# Reading the interface between a minibinder and a DUF2190 protein

The target is a bacterial protein of the DUF2190 family, or possibly one domain of it. Its binding site combines short stretches of strand with neighbouring loops, offering exposed backbone, polar and charged side chains, and some hydrophobic surface.

Target sequence: MASGPAKFVQEGGSIDYTPGADVLVGAVVVQADLIGITQAPIKAGQLGSIAVTGVFDFNKAVGAGSAIPAGTLTYWDAAAQNATKNAAAGANKLIGKAVKATVDADTIVRVRLQQ

Starting binder, 86 residues: DRRRRYRMRRLNRDILYFYQELLEKIENGASAEEIERLIDKGEDLREEAKELFELYEDADFRNLAANARNYLEVGRDYRREARAAA

The two are predicted to dock like this:
Amino acid sequence: MASGPAKFVQEGGSIDYTPGADVLVGAVVVQADLIGITQAPIKAGQLGSIAVTGVFDFNKAVGAGSAIPAGTLTYWDAAAQNATKNAAAGANKLIGKAVKATVDADTIVRVRLQQ
Amino acid sequence: DRRRRYRMRRLNRDILYFYQELLEKIENGASAEEIERLIDKGEDLREEAKELFELYEDADFRNLAANARNYLEVGRDYRREARAAA
């Protein structure tokens, strides 16, 4: 073995992603516990990338109890296509932390990617 | 390496500005000739990303090249359509 069991690949602001179907820019990609965001449209079978760091605005559900306070662990509800403070016992994967408080009427929450 | 991070940020910004300009031109009905000049610029940016990947061996630069390639695909698809409509 020329080196130890781990080698540097990249600083990791983004990682490789090759979708199985066409994806739009701003798609939320879930790979088990990893959340990444596409920053380009990527055709099926084409090598692209997903951002795994950074601050992004996500759709948020509106209504009673939906406010997400600043600093709150925020999860991706893939079924609803919304960010939420509800982990749903692990069914919703962690995006990171909200960087601004929201109120129930807000349709957007700003989250720093942090897994 | 601070030089690596600086070059990464600058190139990422230039690639995003290229895509932003491309989308604006497309939205405004730019001719195939106008888009051709932008595609040339995007190709230069993609090549710079590939060169920096070879220089620094940091796959973040390869991810920038992939982004540029996918932005170029949008421009090339538009150019093809604009030429067919001319």

All structures and binding effects here come from computed models of the complex, and none is measured.

The binder's third helix lies across the site, while its first helix and a loop reach the target loop around Glu11. Each round makes two substitutions in the working design, the best binder so far, and is compared with it. Residues belong to the binder unless marked as the target's.

## The third helix and its polar partners

Round 1 introduces Arg62Asn and Glu73Arg, and predicted binding drops sharply. Arg62 normally forms a salt bridge with target Asp16, and Glu73 another with target Lys43. The variant cannot be placed reliably, but neutralizing one charge and reversing the other plausibly spoils both pairings. Neither substitution is kept.

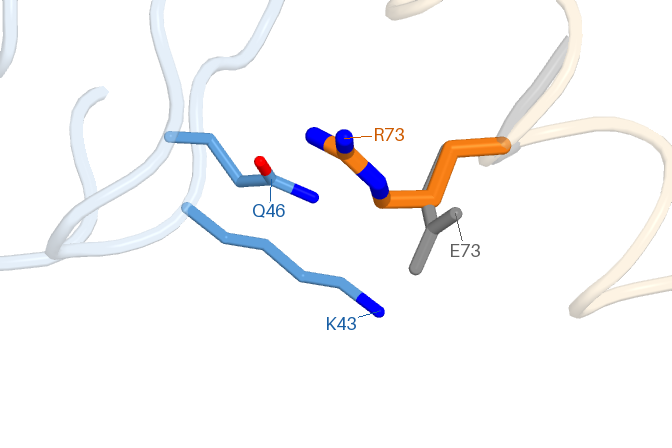
Glu73Arg near target Lys43 and Gln46, overlaid on the earlier pose, with the old side chain gray, the new one orange and target residues blue. Each close-up shows one of several predicted models, with close polar atoms joined by dashes; a bond that most other predictions lack is treated as absent in the text.

In round 2, the computed effect of Arg62His with Glu73Lys is a large loss of engagement. The same two bridges are at stake, and no dependable pose emerges. Histidine is shorter than arginine and mostly neutral, while lysine could repel target Lys43. The starting design stays.

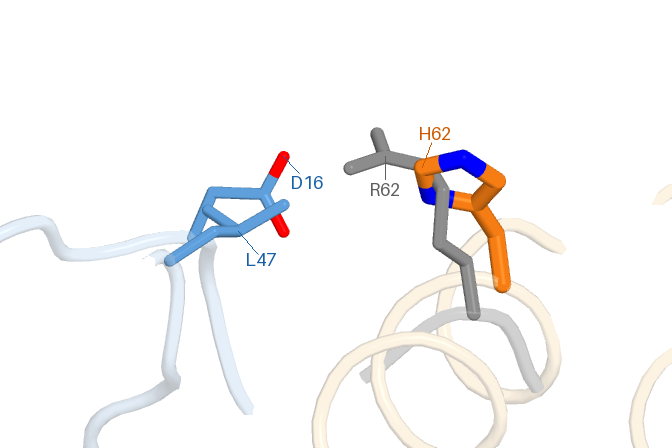
Arg62His with target Asp16 and Leu47.

Round 3 brings Arg62Gly and Asn63Gly, and engagement is expected to fade severely. The original Asn63 hydrogen-bonds to target Gln10, Ser14 and Asp16 and rests against target Ser14, Ile15 and Ser49. Glycines offer no side chain for these contacts or the Arg62 bridge, and they tend to loosen helices. Either effect might explain why this rejected variant finds no clear position.

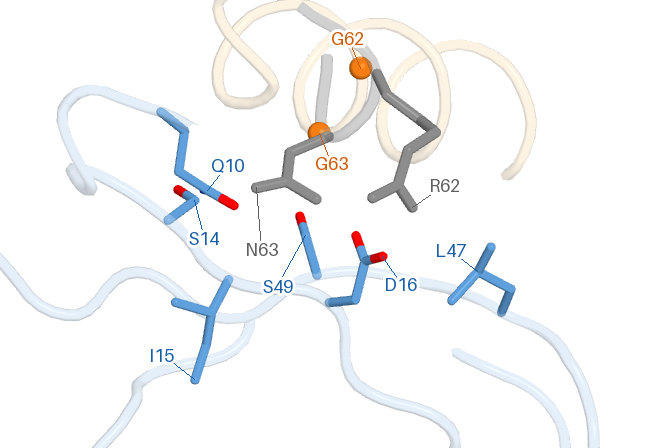
Asn63Gly and Arg62Gly with target Gln10, Ser14, Ile15, Asp16, Leu47 and Ser49.

With Ala59Leu and Asn63Pro in round 4, modelled binding falls far below that of the working design. Ala59 ordinarily shares a backbone hydrogen bond with target Val9 and touches target Gln10; the new contacts are uncertain. Proline removes Asn63's polar side chain and may distort the helix, so this discarded pair says little about leucine alone.

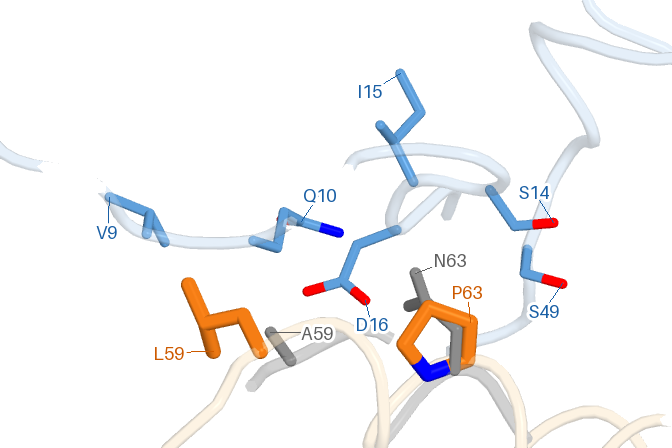
Asn63Pro and Ala59Leu near target Val9, Gln10, Ser14 and Asp16.

## The target loop around Glu11

Round 5 tests Arg4Val with Asp58His, and the predicted effect is reduced engagement. Val4 gives up Arg4's salt bridge with target Glu11. His58 still touches target Phe8 but loses Asp58's contact with target Gln10 and its hydrogen bond to the target Glu11 backbone. Asp60 picks up similar contacts, apparently without compensating, and the pair is dropped.

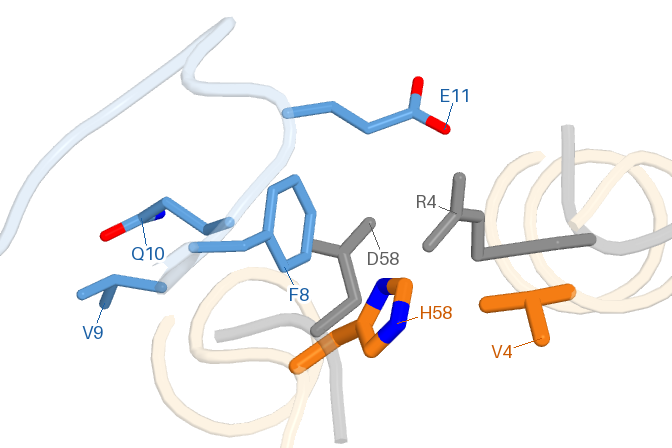
Asp58His and Arg4Val with target Phe8, Val9, Gln10 and Glu11.

The round 6 variant carries Asp60His and Glu73Ser, and its engagement is expected to weaken. Asp60 hydrogen-bonds to target Gln10 and the target Gly12 backbone, whereas His60 bonds to target Ser14 and the target Glu11 backbone. Ser73 only grazes target Lys43, with no salt bridge. Losing two acids may outweigh the new contacts, and neither change is retained.

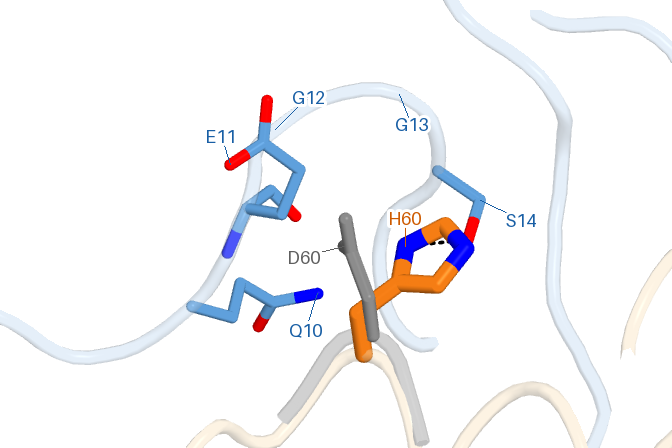
Asp60His beside the target segment from Gln10 to Ser14.

## The strands and the loop around target Gln46

After Asn63Arg and Asn67Lys in round 7, predicted binding declines steeply. Asn63's hydrogen bonds and Asn67's bond to target Ser49 both come from compact side chains. Long, charged replacements may not fit that spacing, although the model gives no trustworthy arrangement to check. The working design stands.

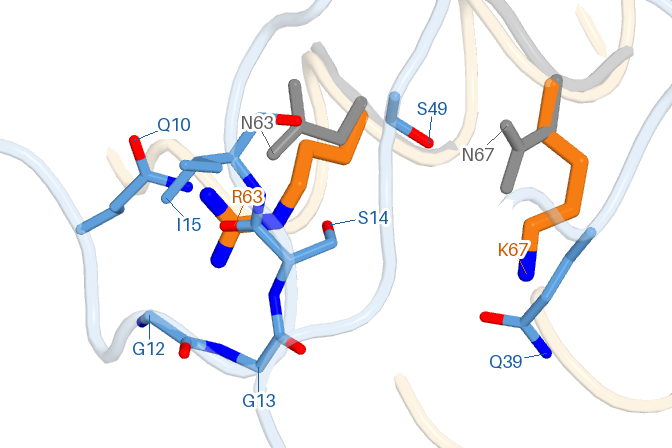
Asn63Arg and Asn67Lys overlaid on the earlier pose, near target Gln10, Ser14, Gln39 and Ser49.

Round 8 pairs Asn63Phe with Ala66Ile, and computed engagement is greatly reduced. Ala66 sits against target Leu47 and Gly48, where a branched side chain could crowd the backbone, and phenylalanine cannot reproduce Asn63's hydrogen bonds. Both explanations are inferences, since the variant's placement is unresolved. It is set aside.

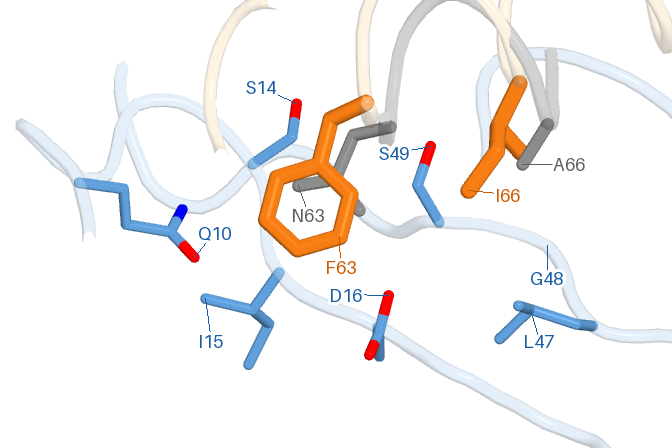
Asn63Phe and Ala66Ile near target Ser14, Asp16, Leu47 and Gly48.

With Arg69Asn and Glu73Asp in round 9, engagement is expected to strengthen. Position 69 only brushes target Gln46, before and after. The shorter Asp73 trades the salt bridge with target Lys43 for a hydrogen bond to target Gln46, and Asn70 gains contact with target Ile42. That bridge therefore seems dispensable, perhaps because Asp77 also pairs with target Lys43. Neither substitution can be credited alone, and both enter the working design.

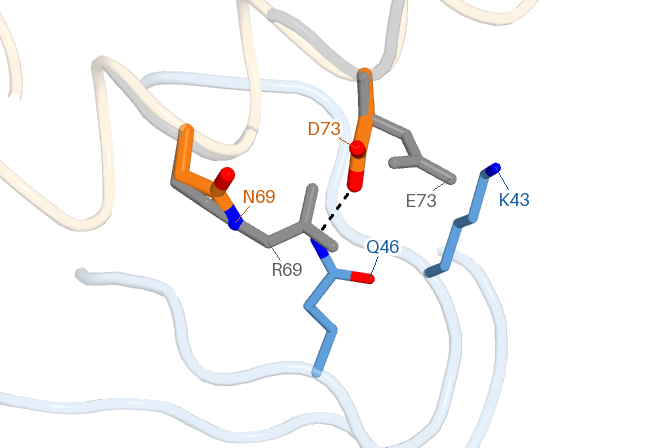
Glu73Asp and Arg69Asn with target Lys43 and Gln46.

## The start and middle of the third helix

Round 10 makes Asp58Trp and Asp60Ser, and modelled binding moves downward. Trp58 keeps only the contact with target Phe8, while Ser60 scarcely reaches target Gln10 and Glu11. Removing two acids near target Glu11 should ease repulsion, but their lost hydrogen bonds to that loop may matter more. Both aspartates stay.

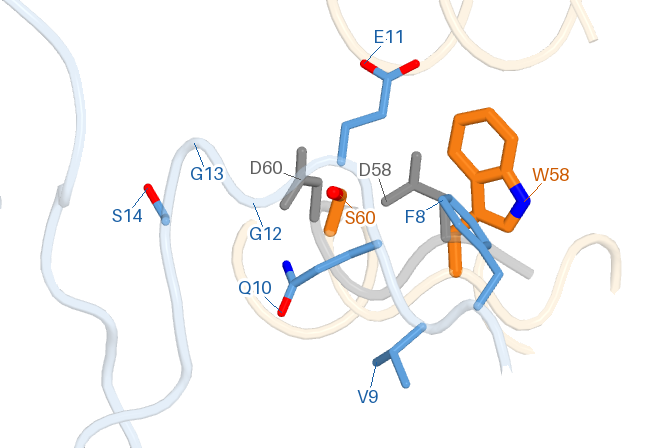
Asp60Ser and Asp58Trp along the target segment from Phe8 to Ser14.

In round 11, the predicted effect of Asn63Arg with Asn70Gln is much poorer engagement. In the working design, Asn70 touches target Ile42 and hydrogen-bonds to the target Leu47 backbone. Lengthening both it and Asn63 may put their polar groups out of register with the target. The variant has no convincing pose and is rejected.

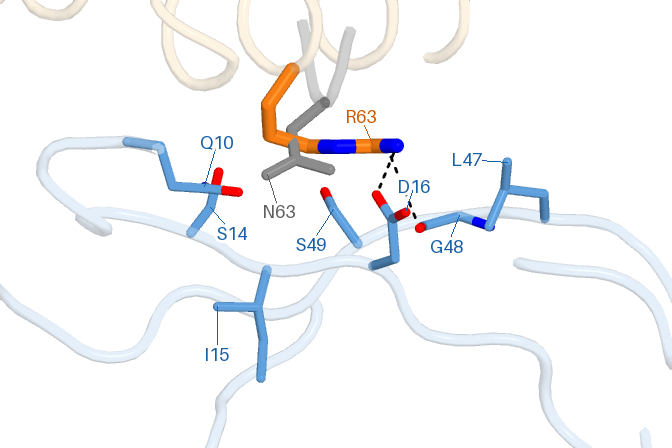
Asn63Arg near target Gln10, Ser14, Ile15, Asp16 and Ser49.

Round 12 introduces Ala59His and Asn67Arg, and engagement is predicted to intensify. His59 preserves alanine's backbone bond to target Val9 and its packing against target Val9 and Gln10. Arg67 gives up the hydrogen bond to target Ser49 and lies against target Gln39.

Elsewhere, Asn63 gains a bond to the target Ile15 backbone, Val74 meets target Pro41, and Asn70 shifts its packing from target Ile42 to target Ala40. Asp58 loses its bond to the target Glu11 backbone. These scattered changes suggest that the helix settles a little differently, though neither substitution is isolated as the cause. Both are carried forward.

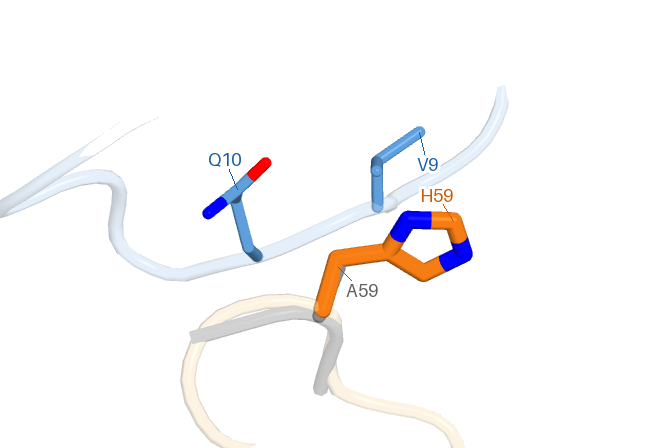
Ala59His with target Val9 and Gln10.

## The flanking target loops

After Arg5Lys and Glu57Lys in round 13, modelled binding stays about level. Lys5 loses Arg5's salt bridge with target Glu11, and position 57 remains at the fringe of target Val9. Asp58 and Asp60 each gain a hydrogen bond to the target backbone, which may offset the loss, as may Arg4's surviving bridge. The working design is unchanged.

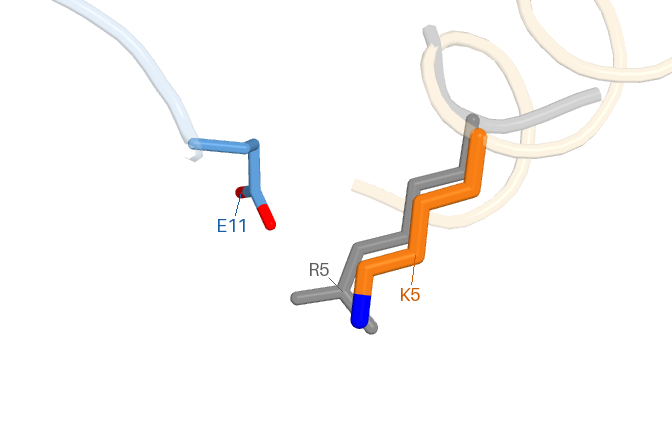
Arg5Lys with target Glu11.

Round 14 tries His59Ile with Tyr71Ile, and computed engagement is comparable to that of the working design. Ile59 keeps the same contacts, as suits a position that bonds through its backbone. Ile71 retains contact with target Ala40 but loses tyrosine's packing and hydrogen bond at target Gln39. Arg67 now hydrogen-bonds to that residue, possibly compensating. The pair is not adopted.

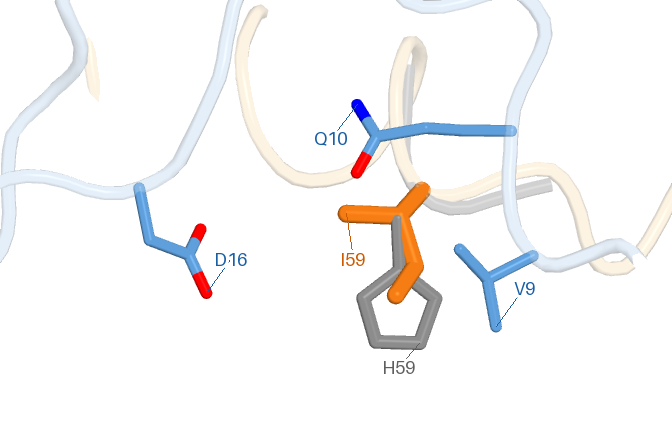
His59Ile with target Val9, Gln10 and Asp16.

With Arg67Leu and Asp77Pro in round 15, engagement is expected to fade. Leu67 still rests against target Gln39, but Pro77 loses the salt bridge to target Lys43 and may bend the helix. Asn63's bond to the target Ile15 backbone and Tyr71's packing against target Gln39 also disappear. Lost charges and altered helix shape are both plausible causes, and the variant is dropped.

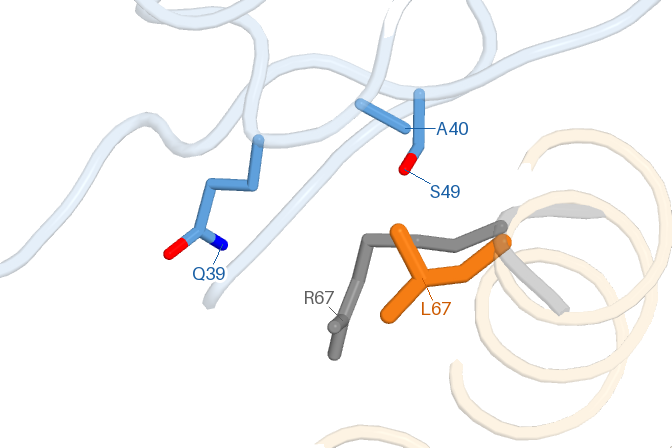
Arg67Leu with target Gln39, Ala40 and Ser49.

## The centre of the site

Round 16 combines Asn63His with Asn70Ala, and predicted binding moves far downward. His63 keeps hydrogen bonds to target Ser14 and Asp16 but loses those to target Gln10 and the target Ile15 backbone. Ala70 cannot make Asn70's bond to the target Leu47 backbone, and Ala66 loses contact with target Leu47 and Gly48. The middle of the helix seems to sit less snugly, and both asparagines are retained.

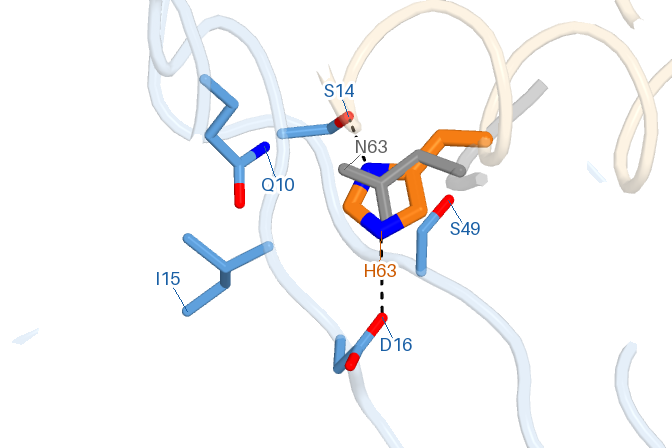
Asn63His with target Gln10, Ser14, Ile15, Asp16 and Ser49.

## What the target wants from a binder

The best design comes from round 12. It carries Ala59His, Asn67Arg, Arg69Asn and Glu73Asp, and is predicted to bind better than the starting design.

Final sequence: DRRRRYRMRRLNRDILYFYQELLEKIENGASAEEIERLIDKGEDLREEAKELFELYEDHDFRNLAARANNYLDVGRDYRREARAAA

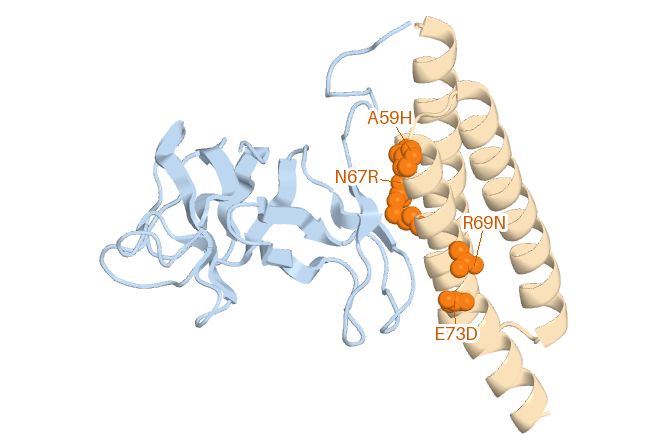
The final complex, with the target pale blue, the binder pale orange and side chains that differ from the start as orange spheres.

Because every substitution comes in a pair, preferences at single positions remain inferences. The predictions favor an unbroken third helix with compact side chains at its centre. They point to Asn63 bonding across target Gln10 and the target strand from Ser14 to Asp16, a small Ala66 against target Leu47 and Gly48, and Asn70 reaching the target Leu47 backbone. The evidence is strongest for Asn63, since every variant replacing it fares far worse.

Around this centre, the models favor complementary charges: Arg4 for target Glu11, Arg62 for target Asp16 and Asp77 for target Lys43. Aspartates at 58 and 60 appear to suit the target's Glu11 loop despite its like charge, and Arg67 fits beside target Gln39. Positions 5, 57, 59 and 71 tolerate some change, and position 73 accepts a shorter acid.

The predictions argue against glycine or proline in the contact helix, added bulk at its centre, and positive charge at position 73 facing target Lys43.